# Mutating a nanobody against an ASCH domain protein

The target is an ASCH domain-containing protein from Chloroflexus: MQLSPQLWQQIIAATQSQPTWHERLSRWYHTQSNPTIHLVILREPYLSRILSGQKRIESRFAHDRRPPFGRVAVGDILLLKGAGGPLAGLALATEVISRPLSAGEIHEIRRAYEHDLAIADPDFWSAHATARYVTLVWIDDVWPLPPLPLPRRDRRGWVIVQR

The starting binder is a nanobody (VHH): EVQLVESGGGLVQPGGSLRLSCAASGFTPSGKTLAWFRQAPGKEREGVSGILVLLGDIYYADSVKGRFTISSDNAKNTVYLQMNSLRPEDTAVYYCARILSWNGDSIDEGGAAYWGKGTLVTVSS

This is the structural model for those sequences.
């Protein structure tokens, strides 16, 4: 997926008051180097919980090895977008676990990470009980953006962004 | 402050055993990946073993499979490396590190952080 140069300039400009983010994005935009940038689509309350720091881990469960499984590295940049809404923030991936799941292991994931996942949906764990893969991404260095419209339909929940 | 402190190194004869400890502070090891690396004189540092604490995913380098056992004690925030049937080629400084990005495959230095200062293991007659 590619974002327009105009949108990139808006995102970079919106970080002007945070020199670390401004420098990080400017360097990435001009150098073609690491890291990978991901568009992460989130429903409420999870988007708000990431932006507030309450949700420290984002999880993705799947029956196959689709992104983000095996595709996220430490230092990768996350563009946080509301489902059906605008870009609303930036974050870093600071730790990543990708692993297969066998029967019953969903309970171990819950036990280990439930607090930092900040799950609000009472059916969350039963809905993922038969998932065969999990990606866990630790989120830090969160920076809220003014809402920036992204003119596309949200067909997937996690998209690797091309320049 | 995240810290890892190794202990348990020493001099041992070939065929002997040692148990290394990696004590963690500044974080809880549960749900995290810790690993042992080693560096022999004149060689590059190599991954030896790793454990995803609580979930129990474990890695061993081929050179140590069947001889070394990694384990954890969550009550003590400590990971252990039990080294049996030691050989002269196991002589190295052993380091503990946190693995920030791991998918169950081999342990390499590029994914490691928060290194301890190391503990020397010498296997010599």
């Amino acid at each position: 997926m590619q974002l327009s140069p105009q949108l990139w300039q808006q995102i970079i400009a919106a970080t002007q008051s945070q020199p670390t983010w401004h420098e990080r994005l400017s360097r990435w935009y001009h150098t073609q180097s690491n890291p990978t940038i991901h568009l992460v689509i989130l429903r409420e309350p999870y988007l708000s919980r990431i932006l507030s720091g309450q949700k420290r881990i984002e999880s993705r469960f799947a029956h196959d090895r689709r992104p983000p499984f095996g595709r996220v590295a430490v230092g990768d940049i996350l563009l946080l977008k509301g489902a059906g809404g605008p870009l609303a923030g930036l974050a870093l991936a600071t730790e990543v676990i990708s692993r297969p799941l066998s029967a019953g292991e969903i309970h171990e994931i819950r036990r280990a990470y439930e607090h930092d996942l900040a799950i609000a949906d009472p059916d969350f764990w039963s809905a993922h009980a038969t998932a065969r893969y999990v990606t866990l991404v630790w989120i830090d260095d969160v920076w809220p953006l003014p809402p920036l419209p992204l003119p596309r339909r949200d067909r997937r929940g996690w998209v690797i962004v091309q320049r | 402050e995240v810290q890892l402190v190794e202990s348990g190194g020493g001099l041992v004869q070939p065929g002997g055993s040692l148990r290394l400890s990696c004590a963690a502070s500044g974080f809880t090891p549960s749900g995290k990946t810790l690993a042992w690396f080693r560096q022999a004189p004149g060689k590059e540092r190599e991954g030896v073993s790793g454990i995803l604490v609580l979930l129990g995913d474990i890695y061993y380098a081929d050179s140590v499979k069947g001889r070394f056992t990694i384990s954890s004690d969550n009550a003590k925030n400590t990971v252990y490396l039990q080294m049996n049937s030691l050989r002269p080629e196991d002589t190295a400084v052993y380091y503990c590190a946190r693995i920030l990005s791991w998918n169950g495959d081999s342990i390499d230095e590029g994914g490691a952080a928060y290194w301890g200062k190391g503990t020397l293991v010498t296997v010599s007659s």

The site spans target strand residues T94 to R99, helical residues from E105 to Y113, and loop residues V72 and V74. Numbering is sequential along each chain, with no antibody scheme. All structures and binding outcomes here are computed estimates, and none has been measured.

In the starting model, binder CDR3 residues L100 and W102 form backbone hydrogen bonds with target V96. Binder K32 and R98 form salt bridges with target E95, and binder D57 forms one with target R99. In CDR2, L52 rests on target I97, while L54 and L55 lie against the target's helical residues. In CDR1, G31 makes a backbone hydrogen bond to target Y113. Each step mutates the running best, initially this nanobody.

1. The I58->T/S101->W/I107->L variant is predicted to bind the target far worse. Binder S101 only grazes target V72, V74 and V96 beforehand, and the other two positions have no stable contact. The variant cannot be placed reliably on the target. Tryptophan may be too bulky here, but its effect is not isolated. The starting design stays.

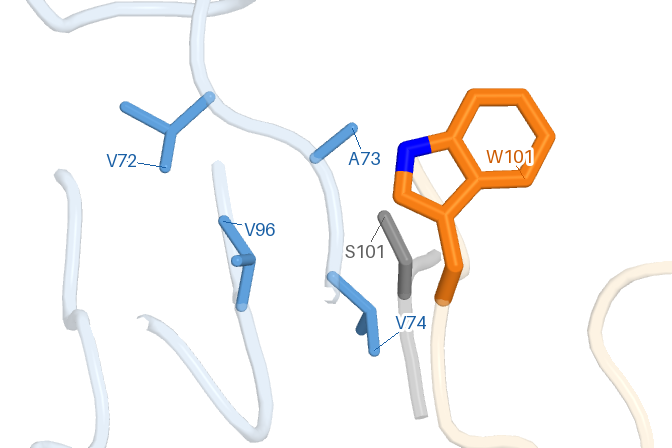
Binder S101->W beside target V72, A73, V74 and V96, with the old side chain gray, the new one orange and target residues blue. These views use one predicted model apiece and draw its polar contacts as dashes; some don't hold up in repeat predictions, and the text doesn't count them.

2. P29->V/R98->K/G110->K: a better binder, by prediction. Lysine at binder position 98 keeps the positive charge and the salt bridge to target E95, while positions 29 and 110 make no lasting contact before or after. The contacts do not explain the gain. All three mutations carry forward.

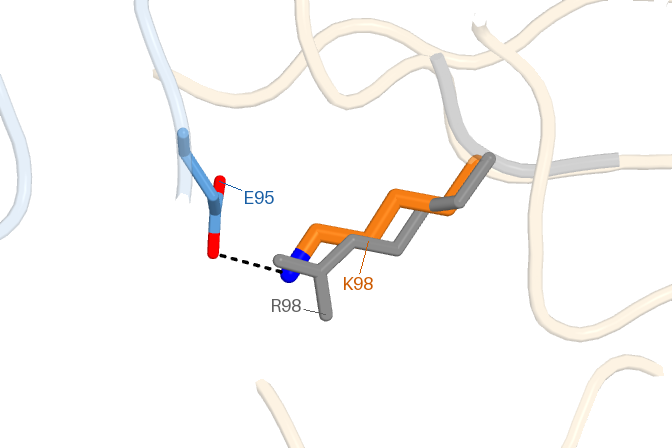
Binder R98->K beside target E95.

3. G31->A/K32->N/K98->S: predicted binding deteriorates sharply versus the running best. Neutral side chains replace both binder lysines that pair with target E95, and alanine replaces the glycine bonded to target Y113. No dependable pose emerges. Leaving the glutamate without a positive partner is a plausible cause, and the mutations are dropped.

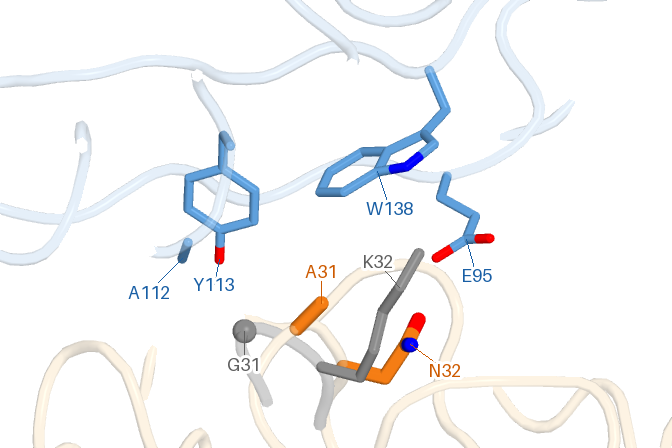
Binder G31->A/K32->N laid onto the earlier design's pose, with target E95, A112, Y113 and W138.

4. The V29->I/G111->N variant is expected to bind the target better. Neither binder position touches the target consistently in either design, so any benefit may be indirect, perhaps through loop shape. This becomes the running best.

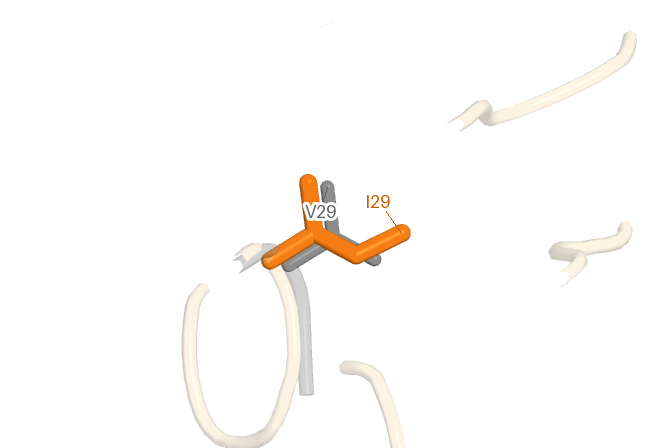
Binder V29->I, with no target residue close enough to draw.

5. G56->S/K98->R: a worse binder in the model. Binder position 56 stays out of steady contact, and arginine keeps the bridge to target E95, but binder K32 loses its own bridge to that glutamate. The starting design holds both bridges with R98, so arginine alone is an incomplete explanation. Losing a flexible glycine may matter too. The running best stands.

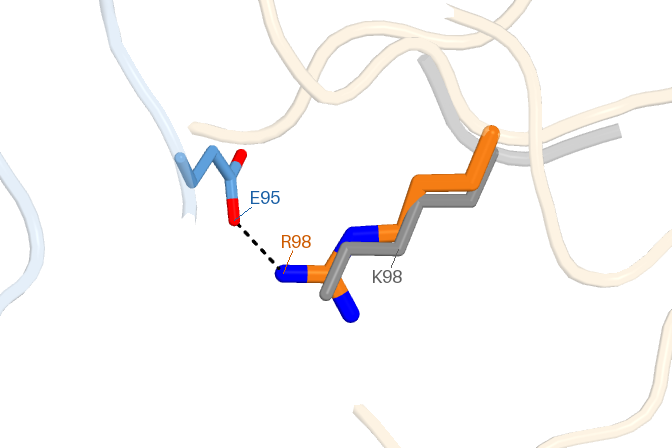
Binder K98->R beside target E95.

6. L52->F/L54->Q/L55->P/K98->H: computed binding falls far below the running best. The three binder leucines previously cover target I97, R99, I109, A112 and Y113, and the variant has no trustworthy placement. Reshaping this nonpolar surface probably disrupts packing, while a mostly neutral histidine is a poor substitute for lysine opposite target E95. Nothing is kept.

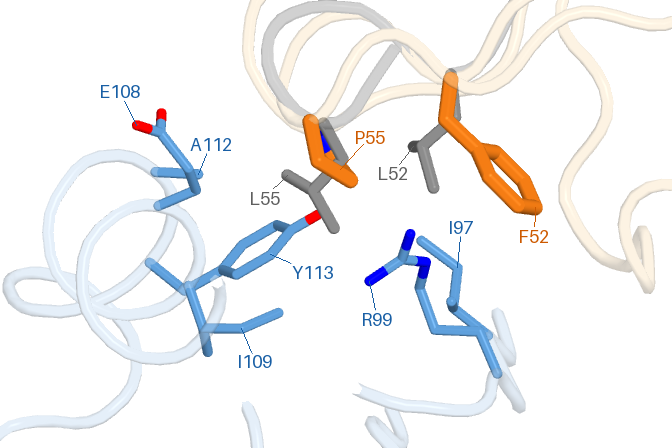
Binder L55->P/L52->F laid onto the earlier design's pose, with target I97, R99, E108, I109, A112 and Y113.

7. The K32->F/N103->L variant is predicted to bind far worse. Binder F32 lies against target E95 and W138 but cannot form the old salt bridge, and L103 turns a glancing contact with target S98 into packing. Binder L54 gains target E108 and Y113, L55 loses target I109 and Y113, and binder W102 loses its backbone bond to target V96. The new packing apparently fails to repay these losses, and the variant is set aside.

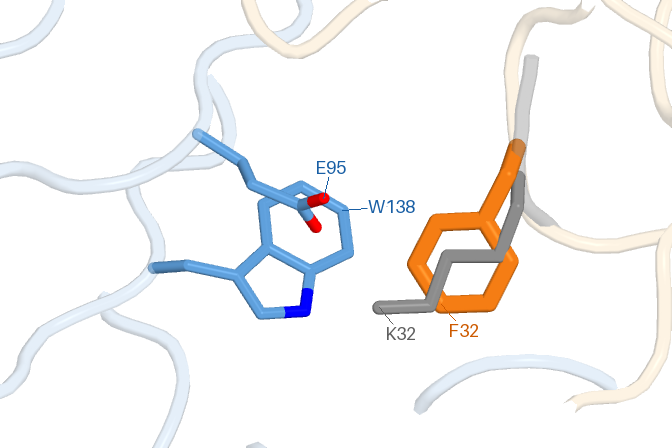
Binder K32->F beside target E95 and W138.

8. K32->P/L55->E/L100->T/N103->Q: a much worse binder, as modelled. Proline removes a charge partner of target E95, threonine shortens the side chain lying on target V74 and E95, and glutamate brings negative charge toward acidic helical residues of the target. Any of these could hurt, but without a reliable pose the new contacts are unknown. None carries forward.

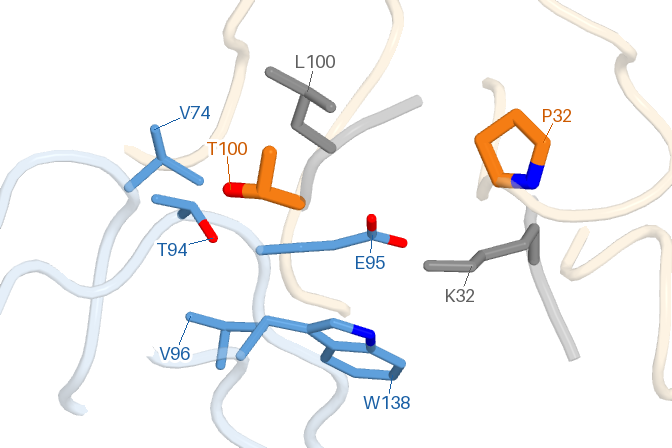
Binder L100->T/K32->P with target V74, T94, E95, V96 and W138.

9. L55->V/N103->K: predicted binding drops steeply versus the running best. Binder L55 reaches target R99, I109 and Y113, whereas the shorter valine reaches only Y113. Binder K103 merely brushes target G70 and S98. Lost reach is a reasonable explanation, though the added charge could contribute. Both mutations are discarded.

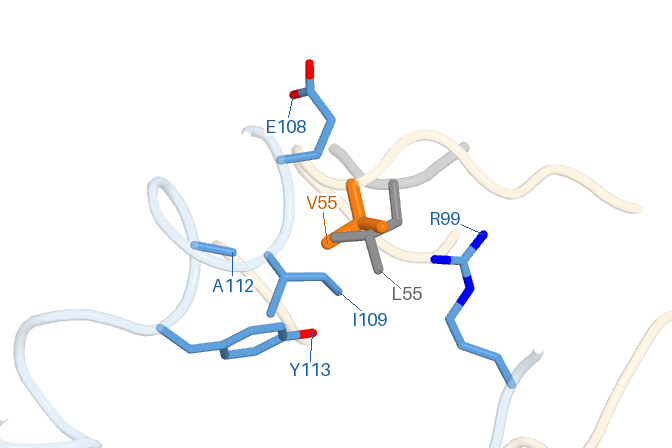
Binder L55->V with target R99, E108, I109, A112 and Y113.

10. The G31->T/T33->I/K98->R/S101->Y variant is computed to bind the target better. Binder T31 keeps the backbone hydrogen bond to target Y113 and now also packs against it. Binder I33 gains contact with target I97, Y101 settles onto target V96, and binder R98 maintains the bridge to target E95. Elsewhere, binder L54 gains target Y113 and binder W102 gains target I97, while binder K32 loses its bridge and L55 leaves target I109 and Y113. Fuller coverage of the strand's hydrophobic side chains likely outweighs those losses. All four mutations carry forward and share the credit.

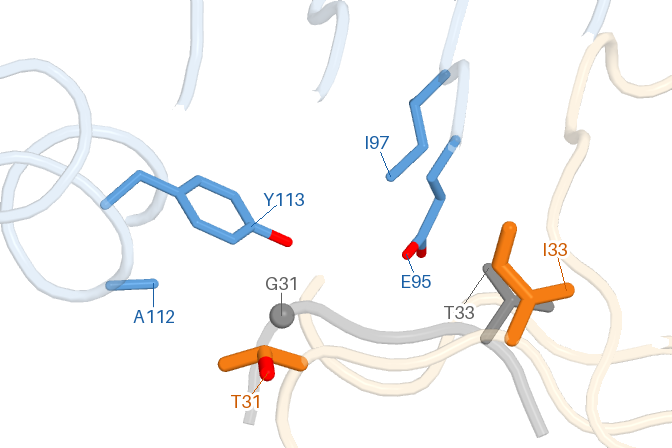
Binder G31->T/T33->I with target E95, I97, A112 and Y113.

11. D57->K/L100->F/Y101->T/N103->R: a far worse binder, by prediction. Binder D57 pairs with target R99 but also sits near the like charge of target E105. Lysine might ease that repulsion, yet it would set positive against positive at R99. The side chains resting on target E95 and V96 change as well, and no convincing pose remains to separate these effects. The running best is unchanged.

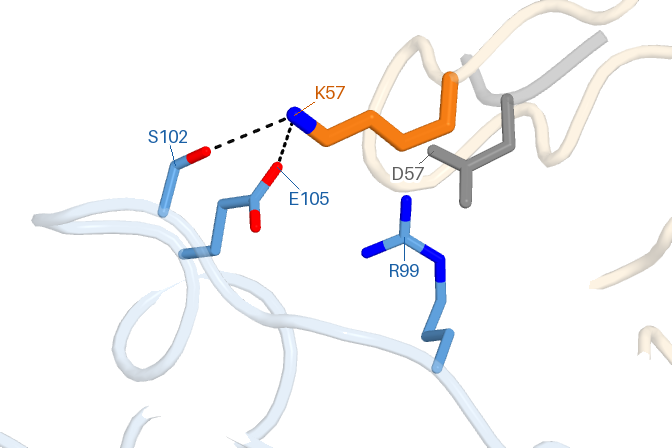
Binder D57->K with target R99, S102 and E105.

12. D105->L/I107->V: modelled binding improves over the running best. These binder CDR3 positions have no persistent target contact before or after, so the contacts leave the improvement unexplained. Both mutations are kept.

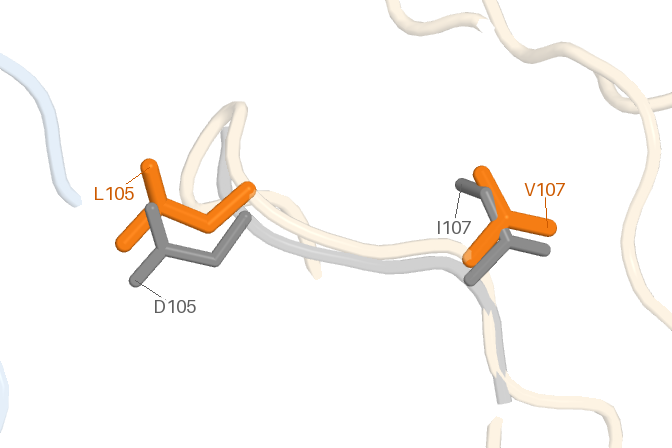
Binder D105->L/I107->V, with no target residue near enough to show.

13. The T31->F/R98->N/L100->N/N103->T variant is expected to bind far worse. Binder F31 keeps its backbone bond but shifts its packing from target Y113 to A112. Binder N100 retains its backbone bond to target V96, adding contact with target V74 and a hydrogen bond to the backbone of target T94. Binder T103 only skims the surface. Binder N98, however, loses the salt bridge to target E95, a likely cost that the extra contacts do not offset. The variant is dropped.

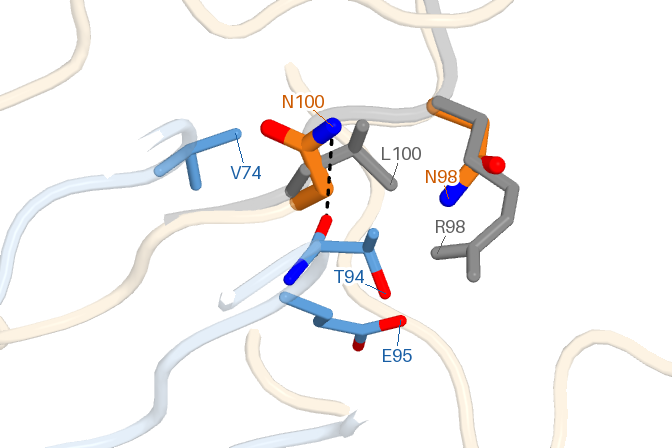
Binder L100->N/R98->N with target V74, T94 and E95.

14. L54->F/L55->H/D57->Q: a much poorer binder in the prediction. In the running best, binder L54 covers target E108, A112 and Y113, and binder L55 lies along target R99, E105 and E108. Rigid rings may fit there less well than leucine, and glutamine lacks the charge for a bridge to target R99. The variant finds no reliable pose and is not kept.

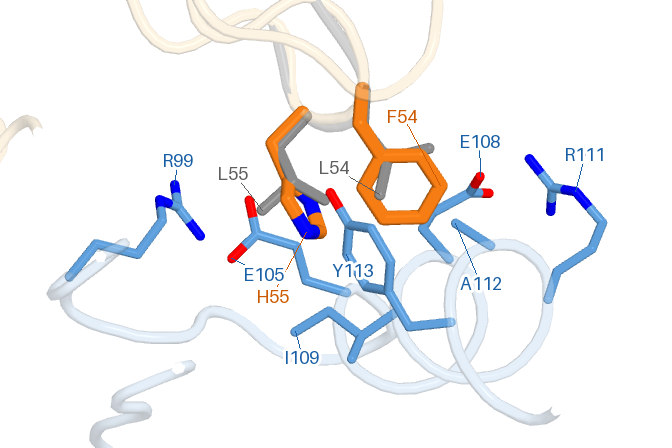
Binder L54->F/L55->H laid onto the earlier design's pose, with target R99, E105, E108, A112 and Y113 among the residues drawn.

15. L54->I/Y101->F: predicted binding holds about steady versus the running best. Binder I54 touches the same target residues as leucine, F101 still rests on target V96, and binder T31 adds contact with target A112. This suggests that the tyrosine hydroxyl and the exact branching at position 54 matter little. The running best stays.

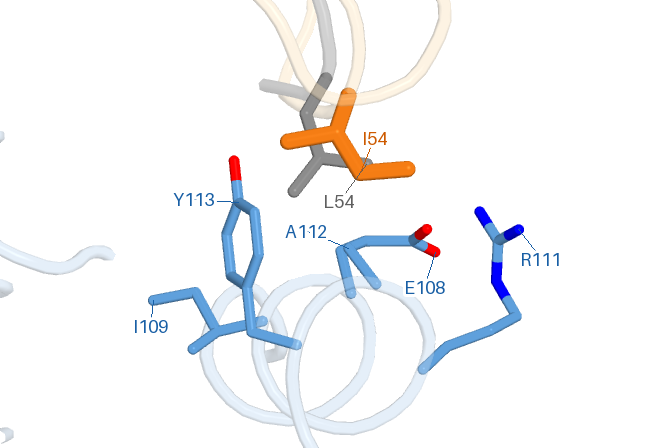
Binder L54->I with target E108, I109, R111, A112 and Y113.

The overall best design comes from step 12 and is predicted to bind far better than the start, with a confidently modelled interface. Its net mutations are P29->I/G31->T/T33->I/S101->Y/D105->L/I107->V/G110->K/G111->N.

Its sequence is: EVQLVESGGGLVQPGGSLRLSCAASGFTISTKILAWFRQAPGKEREGVSGILVLLGDIYYADSVKGRFTISSDNAKNTVYLQMNSLRPEDTAVYYCARILYWNGLSVDEKNAAYWGKGTLVTVSS

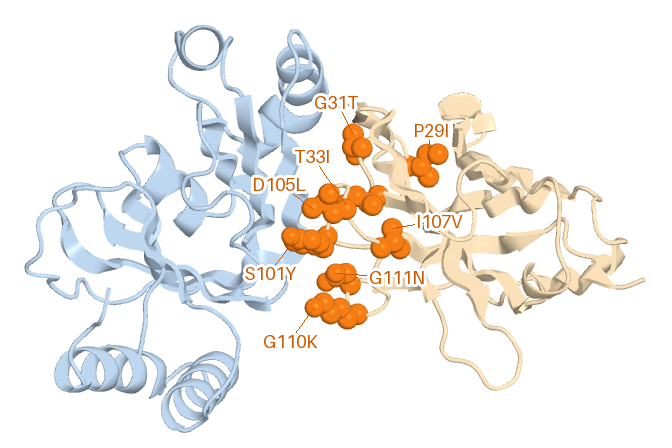
The final complex, with the target pale blue, the binder pale orange and side chains that differ from the start as orange spheres.

The predictions favor a binder that pairs its backbone with the target strand and covers that strand's hydrophobic side chains. Binder L100 and W102 supply the backbone bonds to target V96 and S98. Nonpolar I33, L52 and W102 cover target I97, and tyrosine or phenylalanine at binder position 101 covers target V96. Toward the helical residues, the favored binder has threonine at 31, leucine or isoleucine at 54, and leucine at 55.

Two charge pairs persist in the favored designs: arginine or lysine at binder position 98 facing target E95, and aspartate at 57 facing target R99. The second bridge to E95, from binder K32, can lapse, although every variant replacing that lysine fares far worse. The predictions argue against removing these charges, shortening L55 or making it polar, and placing tryptophan at 101, with the caution that each of those changes comes alongside other mutations.